# Tuning a helical minibinder against a glutaredoxin domain-containing protein

The target is a bacterial glutaredoxin domain-containing protein, and the binder is a 93-residue minibinder.

Target sequence: MEEHVLYFSSLCPDTKAFVEELQRQNISYREVDITASMANLKEFIRLRDDKPQFEGRKQWGLVGVPCLVTKTGQYIFEIGQLNGTSCEAVPVE

Starting binder sequence: GSDDDDEDVRFFRKARREIKELVKGYRVSFDLRMLELFMDEFLKSGNPSDAKPHFKEFISKLRDAKKQGASSRDISSLFNNFFRIMIKLLDKN

Computed backbone of the complex, before any changes:
């Protein structure tokens, strides 16, 4: 019975708002603060190097946190993915 | 007593200072913090001798990238590749 996993760091400015939205939606998760221990950092970097969902972040030089990995294998990087306000970064030209 | 430990601490302190100077003005403060976690781990539970040549090579790559007008994205990519190497070294133990 797997759980959601939140990869984050208190140093990331997006973390606070992301966590607040998870709490508002009453979503439970295992916390992995990637800057709190080497074990957590290794877990995250191995995931980031293995999963294609991180390719965009890697190409832009982004660390890739916050990131919620759902128990169904979805990768959520942005609040808009949680509350339906994201338009998949569609250009509004 | 602590002669070898003192030399390893001095190497990493010098490397940290040099890396911080090279990346001044780049938006990579989070990457620098993660690098510091690796330094601490090599001092505590890793083999610092295995890491030293890689730190020297990384510094050289940062210096070359800076001379070539690298962006923060480019510098962050160098950190990402370096972290992969560091994890492999730690996993050997």
């Amino acid at each position: 019975m797997e759980e959601h996993v939140l990869y984050f760091s208190s140093l990331c400015p997006d973390t606070k708002a992301f966590v607040e939205e998870l709490q508002r939606q009453n979503i439970s998760y295992r916390e992995v603060d990637i800057t709190a221990s080497m074990a957590n950092l290794k877990e995250f970097i191995r995931l980031r190097d293995d999963k294609p969902q991180f390719e965009g972040r890697k190409q832009w030089g982004l660390v890739g946190v916050p990131c919620l990995v759902t128990k169904t294998g979805q990768y959520i990087f942005e609040i808009g993915q949680l509350n339906g306000t994201s338009c998949e970064a569609v250009p509004v030209e | 007593g602590s002669d070898d430990d003192d030399e390893d601490v001095r190497f990493f302190r010098k490397a940290r200072r040099e890396i911080k100077e090279l990346v001044k003005g780049y938006r990579v403060s989070f990457d620098l913090r993660m690098l510091e976690l690796f330094m601490d781990e090599f001092l505590k539970s890793g083999n610092p001798s295995d890491a030293k040549p890689h730190f020297k090579e990384f510094i050289s790559k940062l210096r070359d990238a800076k001379k070539q007008g690298a962006s923060s994205r480019d510098i962050s990519s160098l950190f990402n590749n370096f972290f992969r190497i560091m994890i492999k070294l730690l996993d050997k133990n």

The target's site combines helices and loops. Its helices present hydrophobic M38, L41 and I45 alongside charged K42, R46, R48 and D49. Loops contribute L11, I34, T35 and a stretch running from G61 to V65. The binder meets this surface with helices 2 and 4.

All structures and binding effects described here are computed, not measured. Each design is compared with the parent sequence, the best so far, and its substitutions are carried forward only if it comes out ahead.

## F38W and N80K

This design comes out behind in the prediction. In the parent sequence, binder F38 rests against target M38, L41 and I45, while binder N80 hydrogen-bonds to target R48. Tryptophan may crowd the patch and lysine may repel the arginine, but the variant has no reliable pose in which to check either idea.

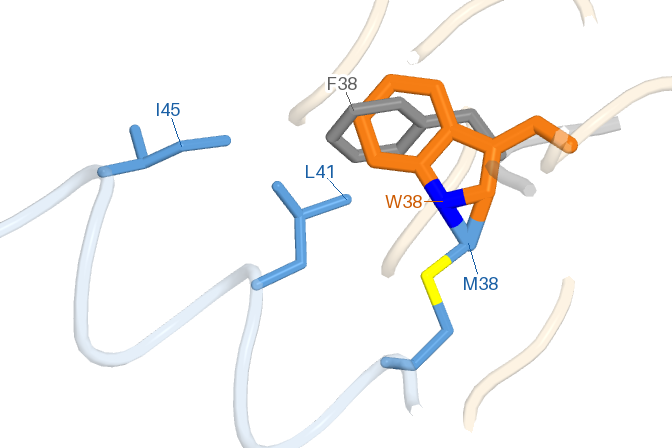
Binder substitution F38W, with the old side chain in gray, the new one in orange and target M38, L41 and I45 in blue. In every panel, a dashed line is a polar contact in that particular model; only those that persist from model to model count as bonds in the text.

## E41Q and F83L

The pair is expected to reduce affinity. Glutamine removes the charge from binder E41, which lies against target M38, and leucine shrinks the side chain covering target I45. The modelled docking is uncertain, so any loss of packing remains an inference.

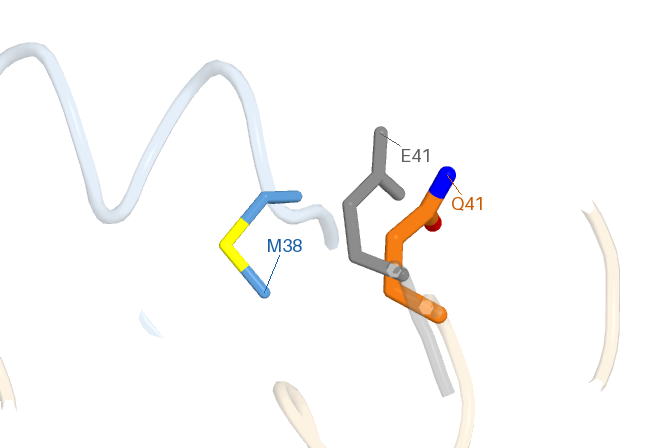
Binder substitution E41Q beside target M38.

## R84K and L90Y

With R84K and L90Y, the design is inferior by the score. Binder R84 forms a salt bridge with target D49, and binder L90 touches target M38 and K42. Lysine keeps the charge, while tyrosine adds a bulky ring. Without a dependable model of the complex, neither can be singled out.

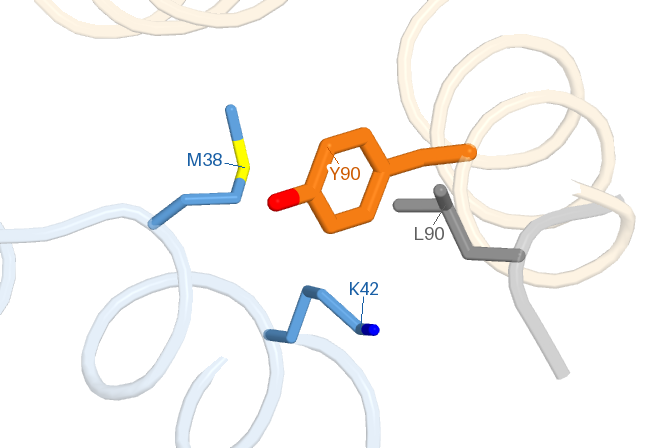
Binder substitution L90Y with target M38 and K42.

## R73F and F83I

The prediction puts this design far behind. A rigid ring replaces the flexible, charged binder R73 beside target Q59, and a smaller, branched side chain replaces binder F83 over target I45. Both could spoil the fit, although the new contacts cannot be established.

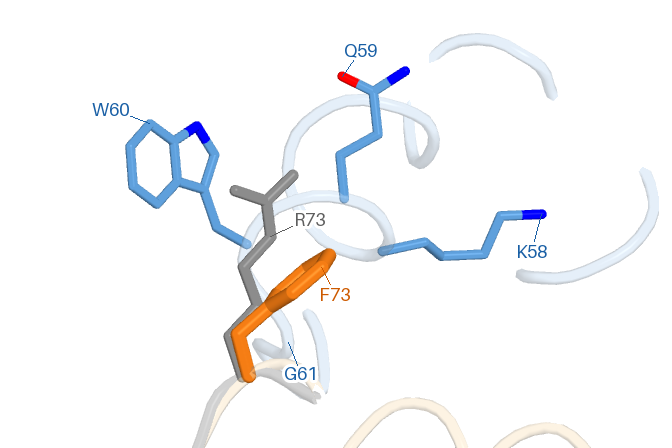
Binder substitution R73F laid onto the parent's pose, near target K58, Q59, W60 and G61.

## R33Y and D91L

These substitutions are expected to reduce affinity sharply. In the parent sequence, binder R33 leans on target L11, and binder D91 forms salt bridges with target K42 and R46. Leucine cannot pair with those charges, a plausible cost, though no trustworthy pose emerges and tyrosine may also contribute.

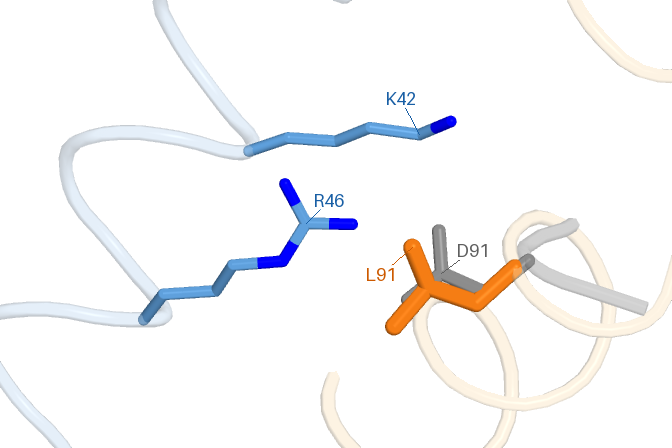
Binder substitution D91L laid onto the parent's pose, with target K42 and R46.

## F38R and R73Y

This combination is far inferior by the score. Arginine brings a charge to the position facing hydrophobic target M38, L41 and I45, where shedding water would be costly. Tyrosine removes the charge beside target Q59. The binder's placement is too uncertain to confirm either effect.

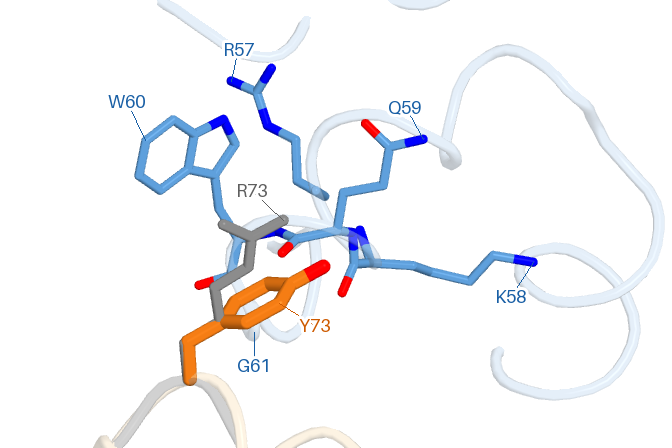
Binder substitution R73Y laid onto the parent's pose, beside the target stretch from R57 to G61.

## L37Y and F83R

Here the design falls behind in the prediction. Binder L37 sits against target T35 and L41, and binder F83 against target I45. Both replacements bring polar groups to largely hydrophobic contacts, a possible mismatch that the unresolved docking leaves untested.

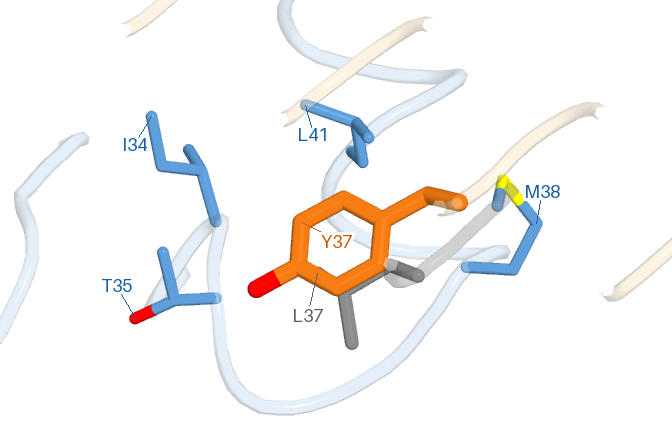
Binder substitution L37Y among target I34, T35, M38 and L41.

## L37H and R73V

A large drop in affinity is predicted for this pair. Histidine is more polar than the leucine touching target L41, and valine has much less reach than the arginine touching target Q59. Again the pose is unreliable. Every replacement of binder R73 so far accompanies a large loss, but always with a second substitution.

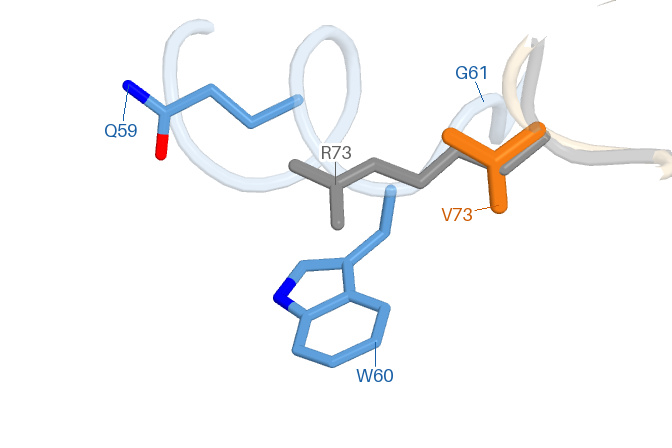
Binder substitution R73V laid onto the parent's pose, near target Q59, W60 and G61.

## F30M and D74E

This design comes out far ahead in the prediction and becomes the parent sequence. Binder F30 lies against target L11, I34, T35 and V63. Methionine keeps L11 and V63 and exchanges the others for target S9, C12 and V65, suggesting that a flexible chain follows these loops better than a rigid ring.

Elsewhere, binder R33 reaches target T35 and binder L37 reaches target S37. Target K42 switches its salt bridge from binder D91 to E41, and binder L90 leaves target M38. Binder position 74 has no steady target contact before or after, so F30M is the likelier cause, although it is not tested alone.

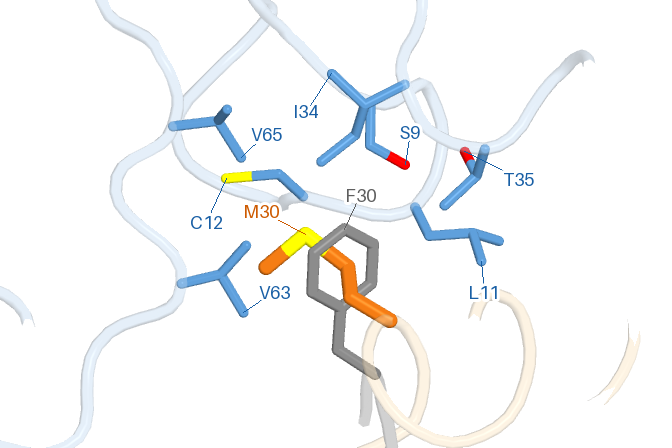
Binder substitution F30M with target S9, L11, C12, I34, T35, V63 and V65.

## L37F and F38V

The design is about level by the score, so the parent sequence stays. Binder F37 gains target A36 and M38 but loses L41, while the small binder V38 only grazes target M38 and L41. Binder K88 gains a salt bridge with target D49, and binder I87 leaves target K42. The gains and losses may simply cancel.

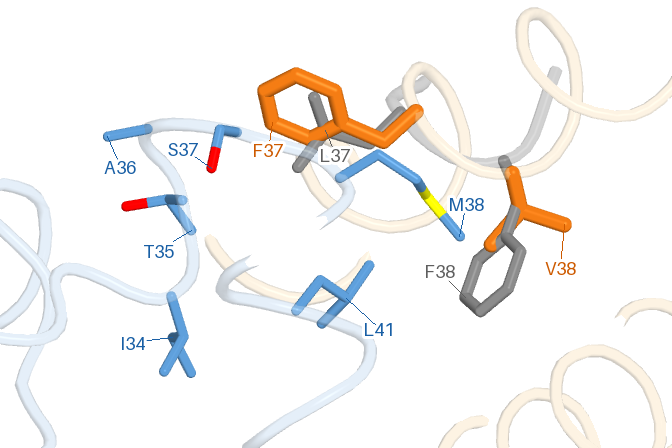
Binder substitutions L37F and F38V beside target residues I34 to M38 and L41.

## S76G and R84K

Together these are expected to enhance affinity, and both join the parent sequence. Binder R84 pairs with target D49 but also lies near the like charge of target K58. Lysine still touches D49, without the salt bridge or that close approach.

Glycine gives up binder S76's hydrogen bond to the backbone of target G61, while binder R73 gains one to the backbone of target Q59. Less repulsion and more room at the loop could each help. R84K also appears in the lower-ranked design with L90Y, so its value may depend on context.

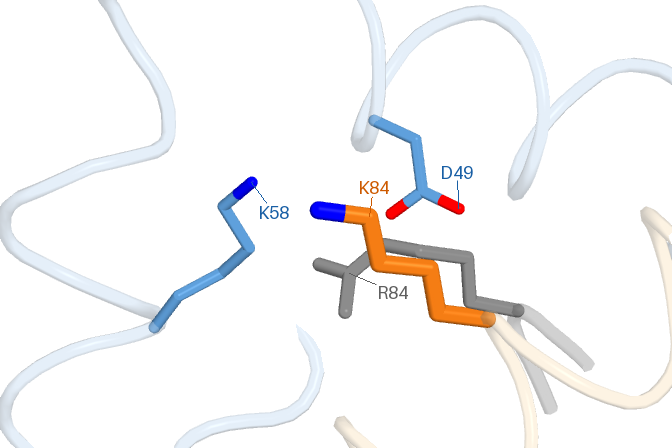
Binder substitution R84K with target D49 and K58.

## M30W and F38L

The prediction places this pair far behind. Binder W30 retains only target V63, losing the methionine's contacts with target S9, L11, C12 and V65. Binder L38 loses target L41 and scarcely reaches M38. Since a smaller residue at binder position 38 is tolerated alongside L37F, the bulky tryptophan is the stronger suspect.

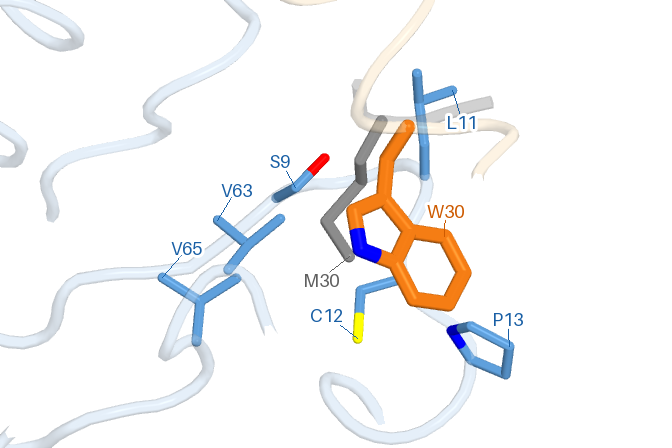
Binder substitution M30W near target S9, L11, C12, P13, V63 and V65.

## N80W and I87E

This variant is inferior by the score. Binder W80 spreads over target F44, I45, R48 and V63, but lacks asparagine's hydrogen bonds to R48 and the L62 backbone. Binder E87 trades packing against target K42 and I45 for a salt bridge with R46, and the bridge from binder E41 to target K42 disappears. The new contacts apparently do not repay those lost.

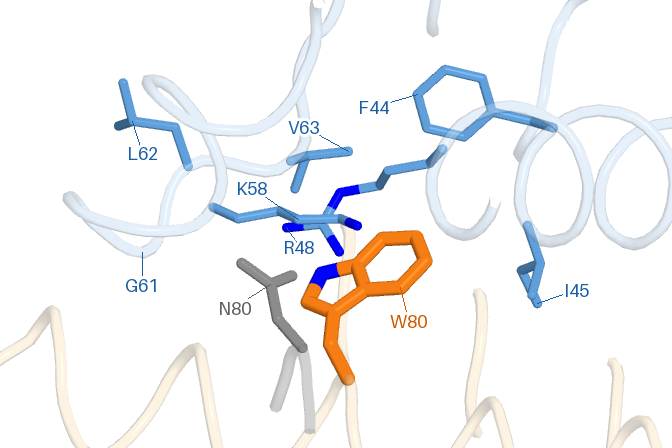
Binder substitution N80W with target F44, I45, R48, L62 and V63.

## E41D and G76L

Affinity is expected to fall with these substitutions. The shorter binder D41 preserves both the contact with target M38 and the salt bridge to K42. Binder L76 presses against target G61, and binder N80 gains a hydrogen bond to that residue's backbone. However, binder M30, N80 and K84 lose packing against target L11, R48 and D49, respectively. The leucine may be nudging the binder out of position.

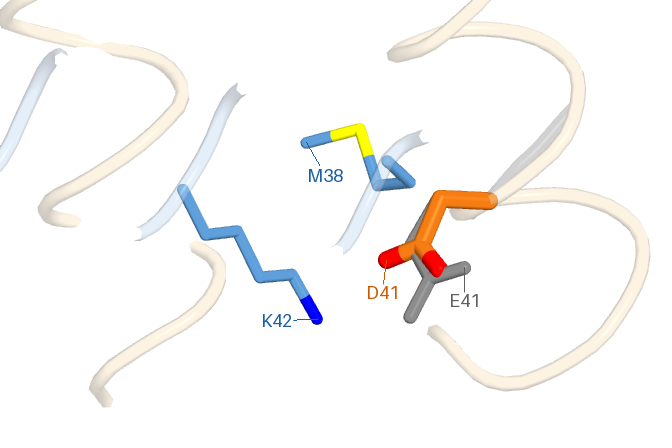
Binder substitution E41D with target M38 and K42.

## D31P and F83L

This design lands far behind in the prediction. Binder P31 touches target V63 more fully than aspartate does, but proline lacks a backbone amide hydrogen and can distort a helix. Binder L83 only brushes target I45 and R48, whereas phenylalanine sits firmly on I45. Either change could be responsible.

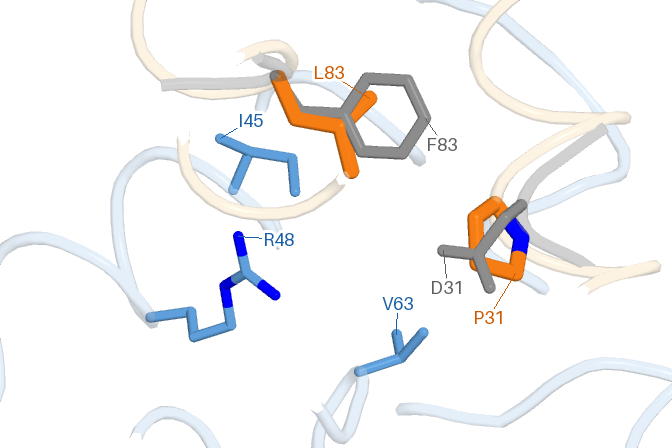
Binder substitutions F83L and D31P with target I45, R48 and V63.

## M34L and G76Q

By the score, the pair is far inferior. Binder L34 keeps target L41 and V63 but misses I45, which the longer methionine reaches. Binder Q76 adds bulk against target K58 and G61. Binder M30 also loses target L11, binder E41 its salt bridge, and binder R73 its backbone hydrogen bond, suggesting a disturbance across both binder helices.

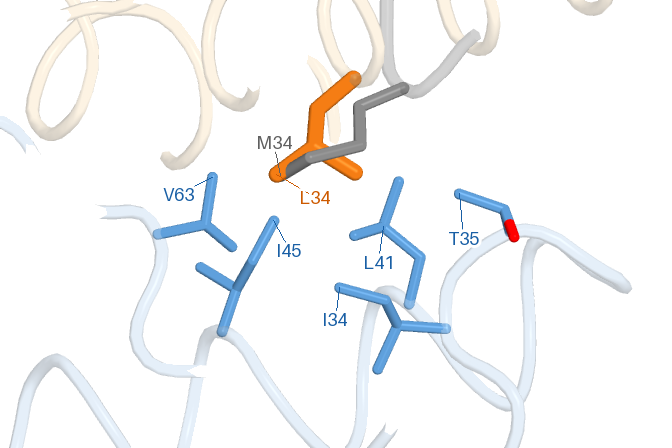
Binder substitution M34L among target I34, T35, L41, I45 and V63.

## R73K and G76D

The design is expected to reduce affinity greatly. Binder K73 preserves arginine's hydrogen bond to the target Q59 backbone and its contact with W60, so its contacts do not explain the drop. Binder D76 sits against target G61, while binder N80 loses its packing on target R48 and its bond to the L62 backbone. As with leucine and glutamine, a side chain at binder position 76 may crowd the loop.

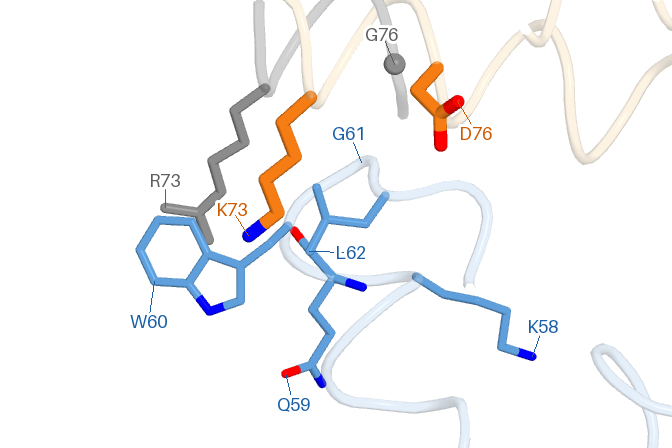
Binder substitutions R73K and G76D beside the target stretch from K58 to L62.

## F38V and I87L

Predicted affinity is essentially unchanged, and neither substitution is kept. Binder V38 holds target M38 but loses L41, while binder L87 covers target K42 and I45 just as isoleucine does. Both positions seem to tolerate some change in hydrophobic shape.

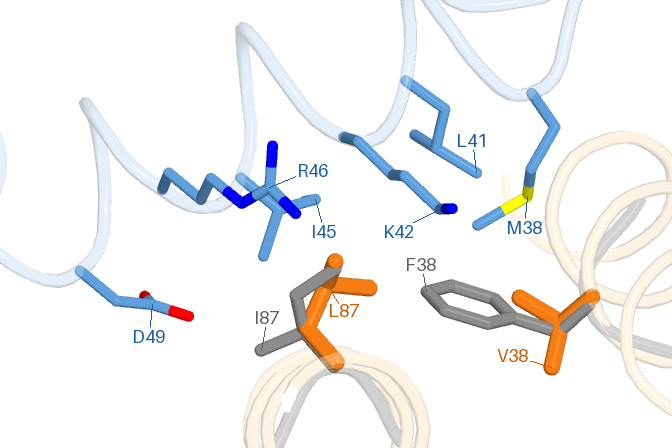
Binder substitutions I87L and F38V with target M38, L41, K42, I45, R46 and D49.

## L37K and S77Y

These substitutions come out far behind in the prediction. Binder K37 loses target T35 and S37 and puts a charged side chain against hydrophobic L41. Binder Y77 rests on target Q59, which serine only skims, and binder R73 loses its hydrogen bond there. Binder N80 gains one to the target K58 backbone, but this seems insufficient compensation.

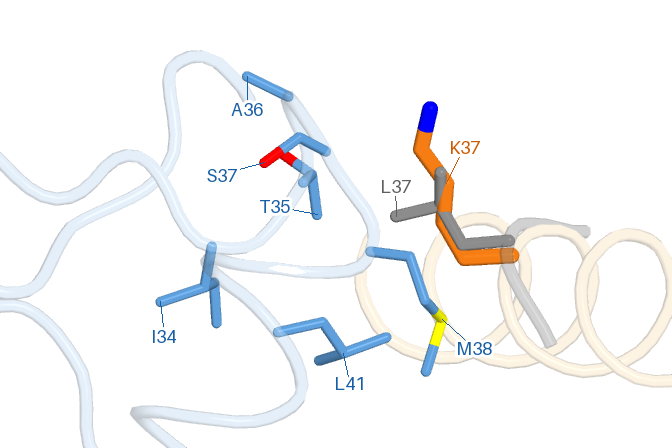
Binder substitution L37K near target T35, S37, M38 and L41.

## What this target wants from a binder

The best design carries F30M, D74E, S76G and R84K. It comes out far ahead of the start in the prediction, with a confidently modelled interface.

Final binder sequence: GSDDDDEDVRFFRKARREIKELVKGYRVSMDLRMLELFMDEFLKSGNPSDAKPHFKEFISKLRDAKKQGASSREIGSLFNNFFKIMIKLLDKN

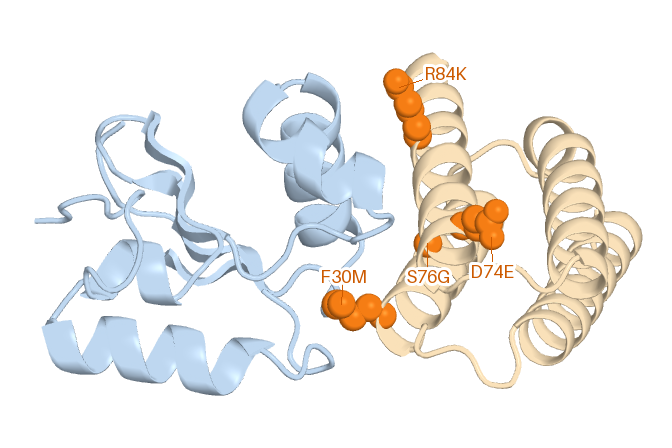
The final complex, with the target in pale blue, the binder in pale orange and side chains that differ from the start as orange spheres.

On binder helix 2, the predictions favor flexible methionines: M30 among target S9, L11, C12, V63 and V65, and M34 across target L41, I45 and V63. Binder positions 37 and 38 suit hydrophobic side chains, with some freedom of size. Binder R33 contacts target L11 and the T35 backbone.

On helix 4, they favor phenylalanine at 83 and isoleucine or leucine at 87 to cover target I45. Glycine at 76 leaves room beside target G61, while binder R73 and N80 hydrogen-bond to the nearby backbone. Binder E41 and D91 complement target K42 and R46, and binder K84 lies against target D49.

The predictions disfavor large rings at binder position 30, added bulk at 76 or 77, proline at 31, and charges at 37, 38, 83 or 87. Because every design changes two residues, these preferences are inferences from paired substitutions.